The starting design is a 75-residue minibinder that lays two helices against a response regulator receiver protein from Sphaerobacter. All structures and effects on binding described here are computed, and none has been measured.

Starting design: ERRRRRERRFRRRRFRKRRARRILARLLRIFADRRDAGRGNGDQIRTVAYYLLRTARRLFRVAADDDDDDFDDAR

Target: MAPAAASILVVDDDPAIVDIITQVLAAEGYVTRACRNGLEALDVLNEWRPDLILLDLWMPKMDGWEFRRRQLTLDVARDVPVVLLSAGGRLEEHAQTLDAAAAIPKPFDLTDLLSVVDAVLTHPNPR

Predicted starting complex, target first:
């Protein structure tokens, strides 16, 4: 039994951030897909279950709060851990409200991002 | 027992240094590709440059820590 590479869905409307994160995650051995808003992310979750979701809060069409609310109604994808990656204040309060596994403020260090991702994937449901 | 703590710090610093170098190399490629293609807008190029500088600063800080360890070993 060979372990499969962990998979990550990146949800962020900034194309440079998406490009940076997906290329860095791929170089570390993760399988990635990217979405530009919450509506696209929900469509992806209908056919693909990632091991972790990196979720921006401020996005057009469907923001991260509404995406998370709808994700929690899904049978399969509701338990996928979410790591918030967002600008603005009160990020820890938002993480508690959204029951996120972790939260990373923008701007961030990429090495810190990788450490958080690795930690959440190792302990996917911390209490 | 201080020796074992020092050895763990050395291995952790090497790991962080290697990871930061991989990230920096990737960011340099992203930056070059956006500049060569002429397709990135100024905001996107500025974002990549920002993360380049941030990663380079992290690498420089880790290198300074290695210099401290080399001082102890040089004797």
């Amino acid at each position: 039994m060979a372990p499969a590479a962990a998979s990550i869905l990146v949800v962020d409307d900034d194309p440079a951030i998406v490009d940076i994160i997906t290329q860095v995650l791929a170089a570390e051995g993760y399988v990635t897909r990217a979405c530009r808003n919450g509506l696209e992310a929900l469509d992806v979750l209908n056919e693909w279950r990632p091991d972790l979701i990196l979720l921006d809060l401020w996005m057009p069409k469907m923001d991260g709060w509404e995406f998370r609310r709808r994700q929690l109604t899904l049978d399969v994808a509701r338990d996928v851990p979410v790591v918030l990656l967002s600008a603005g204040g009160r990020l820890e309060e938002h993480a508690q409200t959204l029951d996120a596994a972790a939260a990373i403020p923008k701007p961030f260090d990429l090495t810190d991002l990788l450490s958080v991702v690795d930690a959440v994937l190792t302990h996917p449901n911390p209490r | 027992e201080r020796r074992r703590r020092r050895e763990r710090r050395f291995r952790r610093r090497r790991f962080r240094k290697r990871r930061a170098r991989r990230i920096l190399a990737r960011l340099l490629r992203i930056f070059a590709d956006r500049r060569d293609a002429g397709r990135g807008n100024g905001d996107q190029i500025r974002t990549v440059a920002y993360y380049l500088l941030r990663t380079a600063r992290r690498l420089f800080r880790v290198a300074a820590d290695d210099d401290d360890d080399d001082f102890d070993d040089a004797r």

On the binder's first helix, Ile23, Leu27 and Ile30 cover a hydrophobic patch that includes target Ile20, Val24, Leu110 and Leu114. Tyr51 reaches the same patch from the second helix. Around the edge, binder arginines pair with target Asp19, Glu28, Asp109 and Asp112. Each trial alters the incumbent, the best binder so far.

Trial 1 changes arginine 22 to histidine and tyrosine 51 to leucine. According to the prediction, this variant binds far worse than the incumbent. Arg22 normally forms a salt bridge with target Glu28, while Tyr51 lies against target Ile17, Ile20, Phe108 and Leu110. The variant cannot be placed reliably, so the lost charge and the lost ring both remain possible causes.

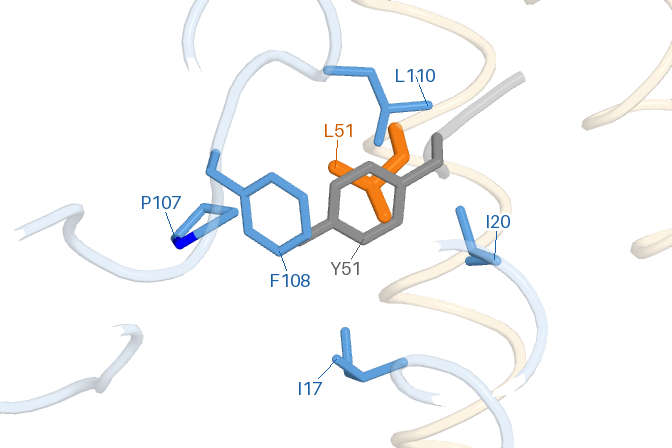
Tyrosine 51 to leucine beside target Ile17, Ile20, Phe108 and Leu110, with the old side chain gray, the new one orange and target residues blue. The close-ups each come from a single predicted structure, whose polar contacts are dashed; the text goes by what most predictions agree on, which may be fewer bonds.

Trial 2 changes arginine 19 to valine. The variant is predicted to bind worse. Arg19 pairs with target Glu28 and rests on target Thr111 and Leu114. No dependable bound structure emerges, but valine presumably lacks both the reach and the charge for that role.

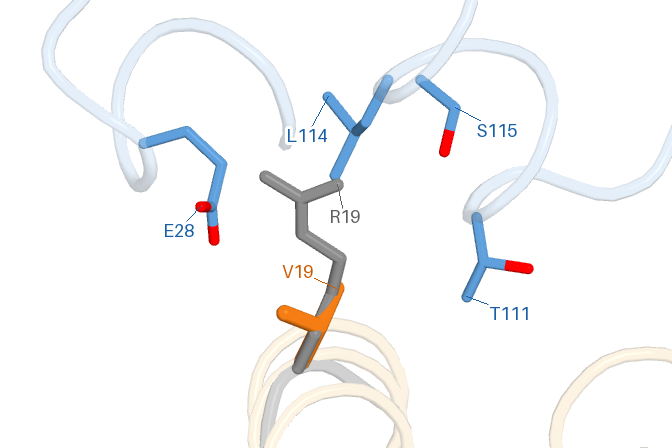
Arginine 19 to valine near target Glu28, Thr111 and Leu114.

Trial 3 changes arginine 16 to methionine and arginine 26 to valine. The pair strengthens predicted binding and is carried forward. Met16 touches target Thr111, where Arg16 had no lasting contact. Val26 keeps the contact with target Gln23 and adds Val24, while binder Ile30 now reaches target Asp19. Both substitutions plausibly extend the nonpolar interface, though their contributions cannot be separated.

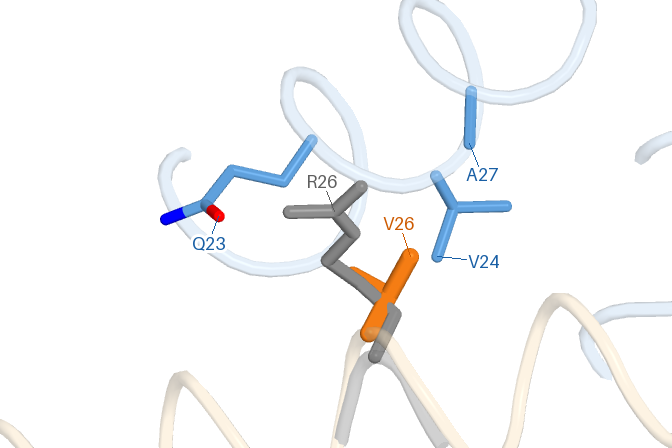
Arginine 26 to valine near target Gln23, Val24 and Ala27.

Trial 4 changes isoleucine 30 to leucine. Following this substitution, the modelled complex is about equally stable, and the incumbent stays. Leu30 still meets target Ile20 and Gln23 but leaves Asp19, and binder Arg58 loses its hydrogen bond to target Thr111. A side chain of the same size and hydrophobicity seems to serve as well.

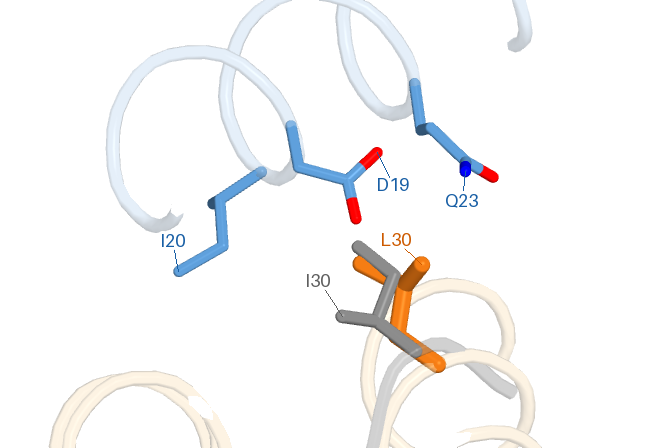
Isoleucine 30 to leucine near target Asp19, Ile20 and Gln23.

Trial 5 changes arginine 8 to lysine, arginine 19 to leucine and isoleucine 23 to glutamate. Introducing these is expected to lower binding sharply. In the incumbent, Arg8 has no steady partner, Arg19 pairs with target Glu28 and Asp118, and Ile23 sits among target Val24, Leu110, Thr111 and Leu114. The variant's placement is uncertain. Putting a charge in that nonpolar site is probably costly, as is giving up the salt bridges.

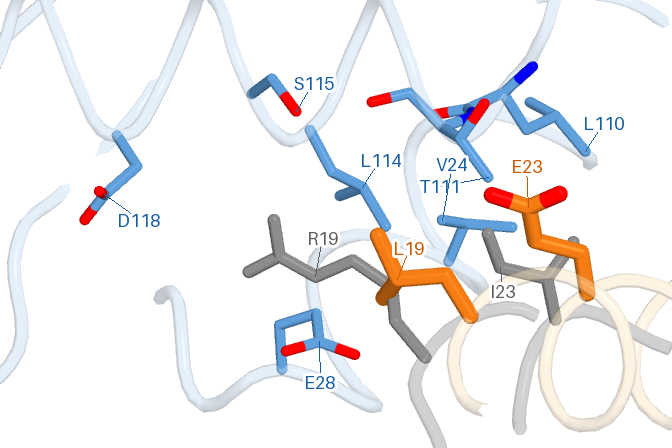
Isoleucine 23 to glutamate and arginine 19 to leucine near target Val24, Glu28, Leu110, Leu114 and Asp118.

Trial 6 changes isoleucine 23 to threonine and tyrosine 51 to leucine. The prediction has this variant binding far worse than the incumbent, with no trustworthy arrangement of the complex. Both original side chains touch target Leu110 at the center of the patch. A smaller, more polar threonine and a ringless leucine probably leave it poorly covered.

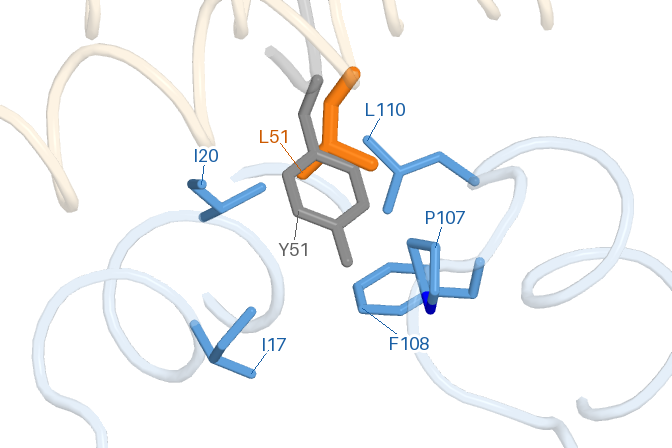
Tyrosine 51 to leucine near target Ile17, Ile20, Phe108 and Leu110.

Trial 7 changes arginine 34 to tyrosine. The variant is computed to bind better and becomes the incumbent. The salt bridge to target Asp19 gives way to a hydrogen bond, and Tyr34 also rests on target Ala16, although binder Ile30 loses touch with target Asp19. Tyrosine may suit this edge because it offers the acid a polar partner on a more rigid, less polar side chain.

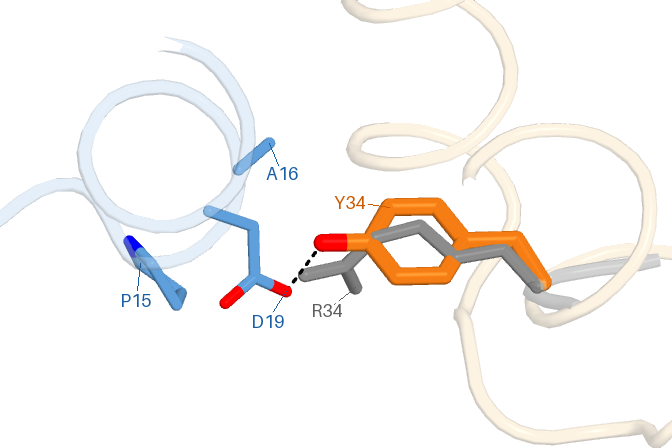
Arginine 34 to tyrosine near target Pro15, Ala16 and Asp19.

Trial 8 changes isoleucine 23 to tyrosine, tyrosine 34 to methionine and glutamine 44 to phenylalanine. Together they greatly weaken predicted binding. Tyr23 keeps the old neighbors and adds a hydrogen bond to target Glu28, and Phe44 extends from target Ala16 to Pro15 and Asp19. However, Met34 makes no lasting contact, and binder Arg19 loses its salt bridge to target Asp118. Those losses, or crowding at position 23, may outweigh the added contacts.

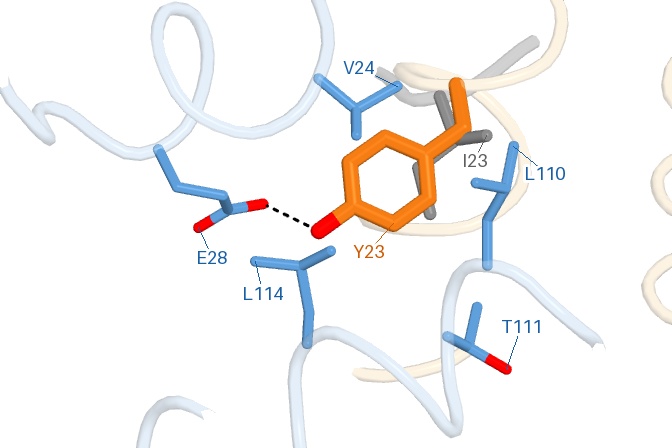
Isoleucine 23 to tyrosine near target Val24, Glu28, Leu110 and Leu114.

Trial 9 changes arginine 46 to alanine, arginine 58 to valine and phenylalanine 60 to arginine. Afterward the modelled complex is more stable, and all three are kept. Val58 still touches target Asp109 but gives up the salt bridges to target Asp109 and Asp112 and the hydrogen bond to Thr111. Binder Arg54 gains contact with target Pro107, while positions 46 and 60 have no steady target contact before or after. The contacts do not readily explain the gain.

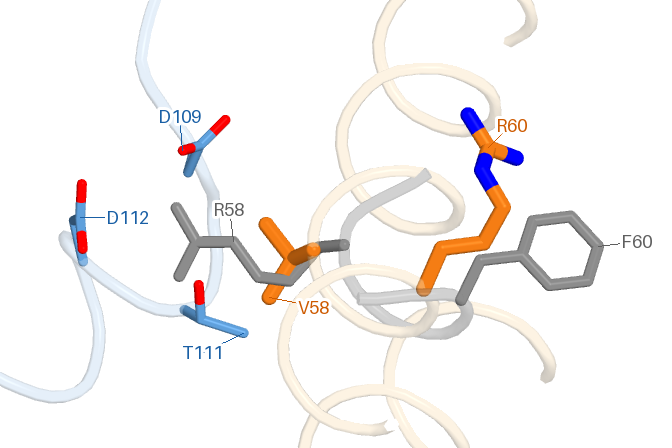
Arginine 58 to valine and phenylalanine 60 to arginine, with target Asp109, Thr111 and Asp112.

Trial 10 changes isoleucine 30 to leucine and aspartate 67 to alanine. Introducing them is expected to leave binding roughly intact, and neither is kept. Leu30 holds on to target Ile20 and trades Gln23 for Asp19, apparently an even exchange. Position 67 stays outside the interface.

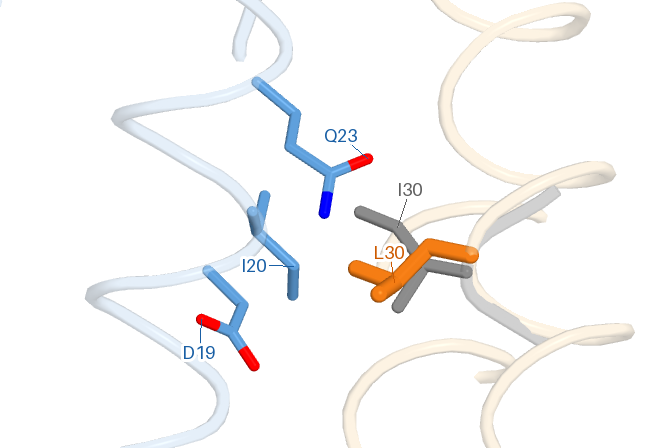
Isoleucine 30 to leucine beside target Asp19, Ile20 and Gln23.

Trial 11 changes phenylalanine 31 to tyrosine and alanine 32 to arginine. According to the prediction, the variant binds much like the incumbent, which stays. Neither position engages the target steadily in either form, which probably accounts for the tolerance.

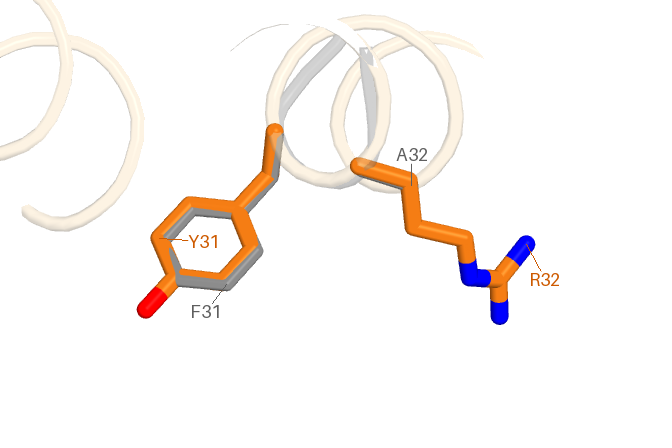
Phenylalanine 31 to tyrosine and alanine 32 to arginine, with no target residue close enough to draw.

Trial 12 changes isoleucine 30 to leucine and alanine 37 to serine. The variant is predicted to bind about as well and is not adopted. Leu30 again shifts from target Gln23 to Asp19 while covering Ile20, and position 37 finds no partner on the target.

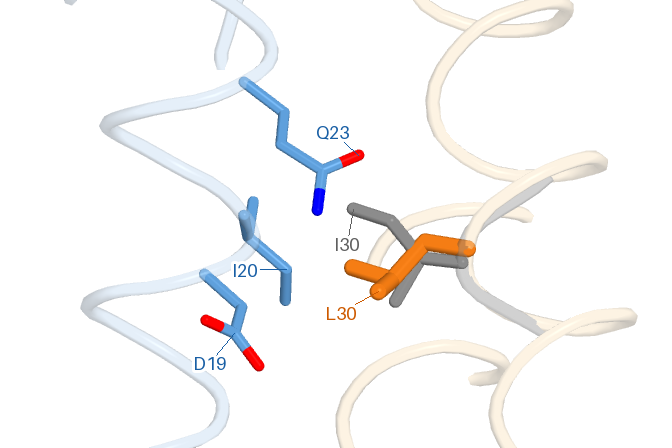
Isoleucine 30 to leucine, with target Asp19, Ile20 and Gln23.

Trial 13 changes isoleucine 23 to valine, leucine 27 to alanine and tyrosine 34 to isoleucine. The combination severely weakens computed binding. Val23 retains target Val24 and Leu110 but no longer reaches Thr111 or Leu114. Ala27 loses target Ile20 and Leu110, Ile34 cannot hydrogen bond to target Asp19, and binder Met16 comes away from target Thr111. Shrinking these side chains together probably hollows out the interface.

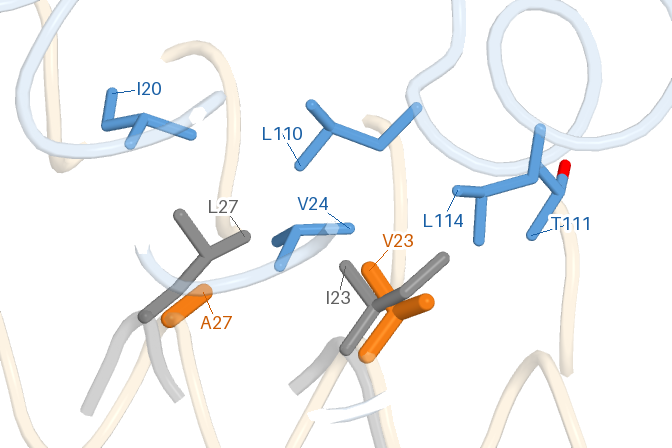
Isoleucine 23 to valine and leucine 27 to alanine near target Ile20, Val24, Leu110 and Leu114.

Trial 14 changes arginine 5 to glutamate, lysine 17 to isoleucine and isoleucine 30 to leucine. With these, the predicted complex is about as stable, so the incumbent stands. Positions 5 and 17 lie outside the interface. Leu30 touches target Asp19 and Ile20, and binder Tyr34 also leans on that aspartate, without evident benefit.

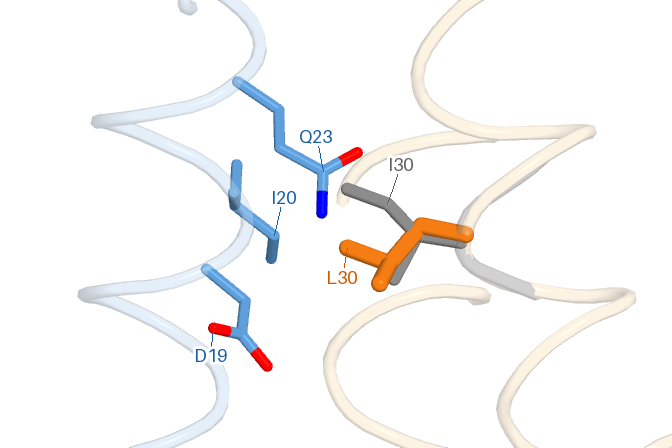
Isoleucine 30 to leucine next to target Asp19, Ile20 and Gln23.

Trial 15 changes arginine 5 to glutamate alone. Introducing it is expected to leave binding much as it is, and it is not kept. Neither side chain has a steady target contact, so the charge here appears to matter little.

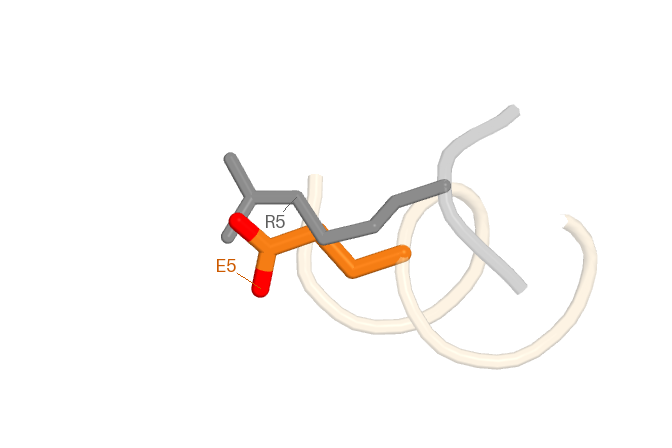
Arginine 5 to glutamate, with no target residue near enough to show.

Trial 16 changes arginine 2 to serine, leucine 28 to glycine and aspartate 36 to threonine. By the prediction, the variant binds about as well as the incumbent, which remains. None of these positions holds the target before or after. Glycine often destabilizes a helix, but no cost is apparent here.

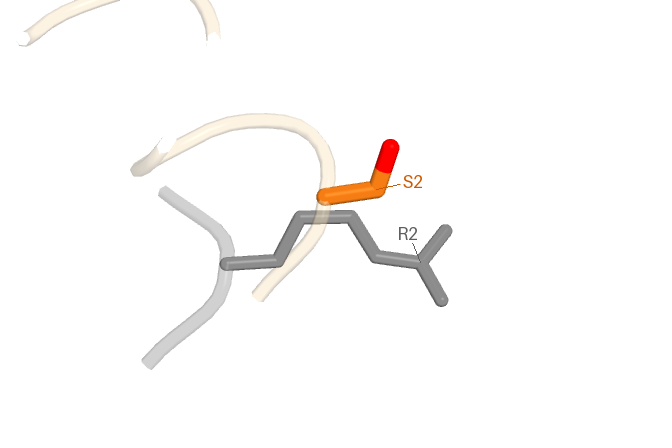
Arginine 2 to serine, with no target residue close enough to draw.

Trial 17 changes glutamine 44 to methionine, tyrosine 50 to histidine and arginine 54 to methionine. The variant is computed to bind about as well and is not adopted. Met44 touches target Pro15 as well as Ala16, and His50 stays on target Pro107. Met54 still lies against target Pro107 and Phe108, but lacks the hydrogen bond to the Phe108 backbone and the salt bridge to target Asp109, which binder Val58 also leaves. New packing, including binder Tyr51 against target Pro107, may offset these losses.

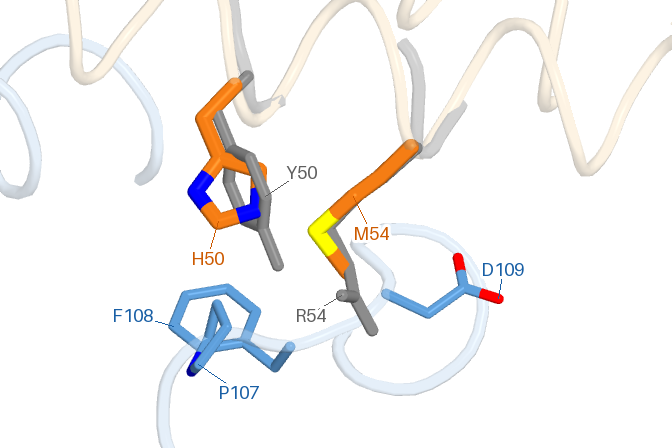
Arginine 54 to methionine and tyrosine 50 to histidine near target Pro107, Phe108 and Asp109.

The best design overall comes from trial 9 and is predicted to bind far better than the start, with a confidently modelled interface. It carries Met16, Val26, Tyr34, Ala46, Val58 and Arg60.

Final design: ERRRRRERRFRRRRFMKRRARRILAVLLRIFADYRDAGRGNGDQIATVAYYLLRTARVLRRVAADDDDDDFDDAR

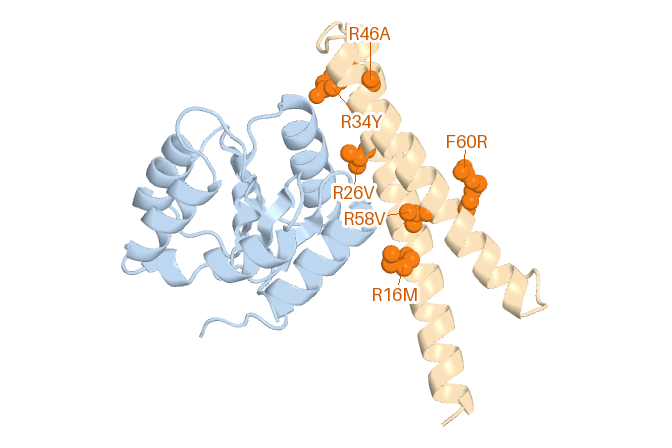
The whole final complex, with the target pale blue, the binder pale orange and side chains that differ from the start as orange spheres.

The predictions favor a binder that covers the patch around target Ile20, Val24 and Leu110 with full-sized aliphatic side chains at positions 23 and 27 and an aromatic one at 51. Every variant that alters Ile23, Leu27 or Tyr51 fares far worse, though none tests one alone. Position 30 accepts isoleucine or leucine. At the rim, the predictions favor arginine at 19, facing target Glu28 and Asp118, and tyrosine at 34, facing target Asp19. Nonpolar residues at binder positions 16, 26 and 58 are favored as parts of combined changes, so not every salt bridge needs preserving, and positions outside the interface are largely tolerant. The changes to avoid are shrinking the hydrophobic core, putting a charged, polar or bulky residue at 23, and replacing Arg19 or Tyr34 with a purely nonpolar side chain.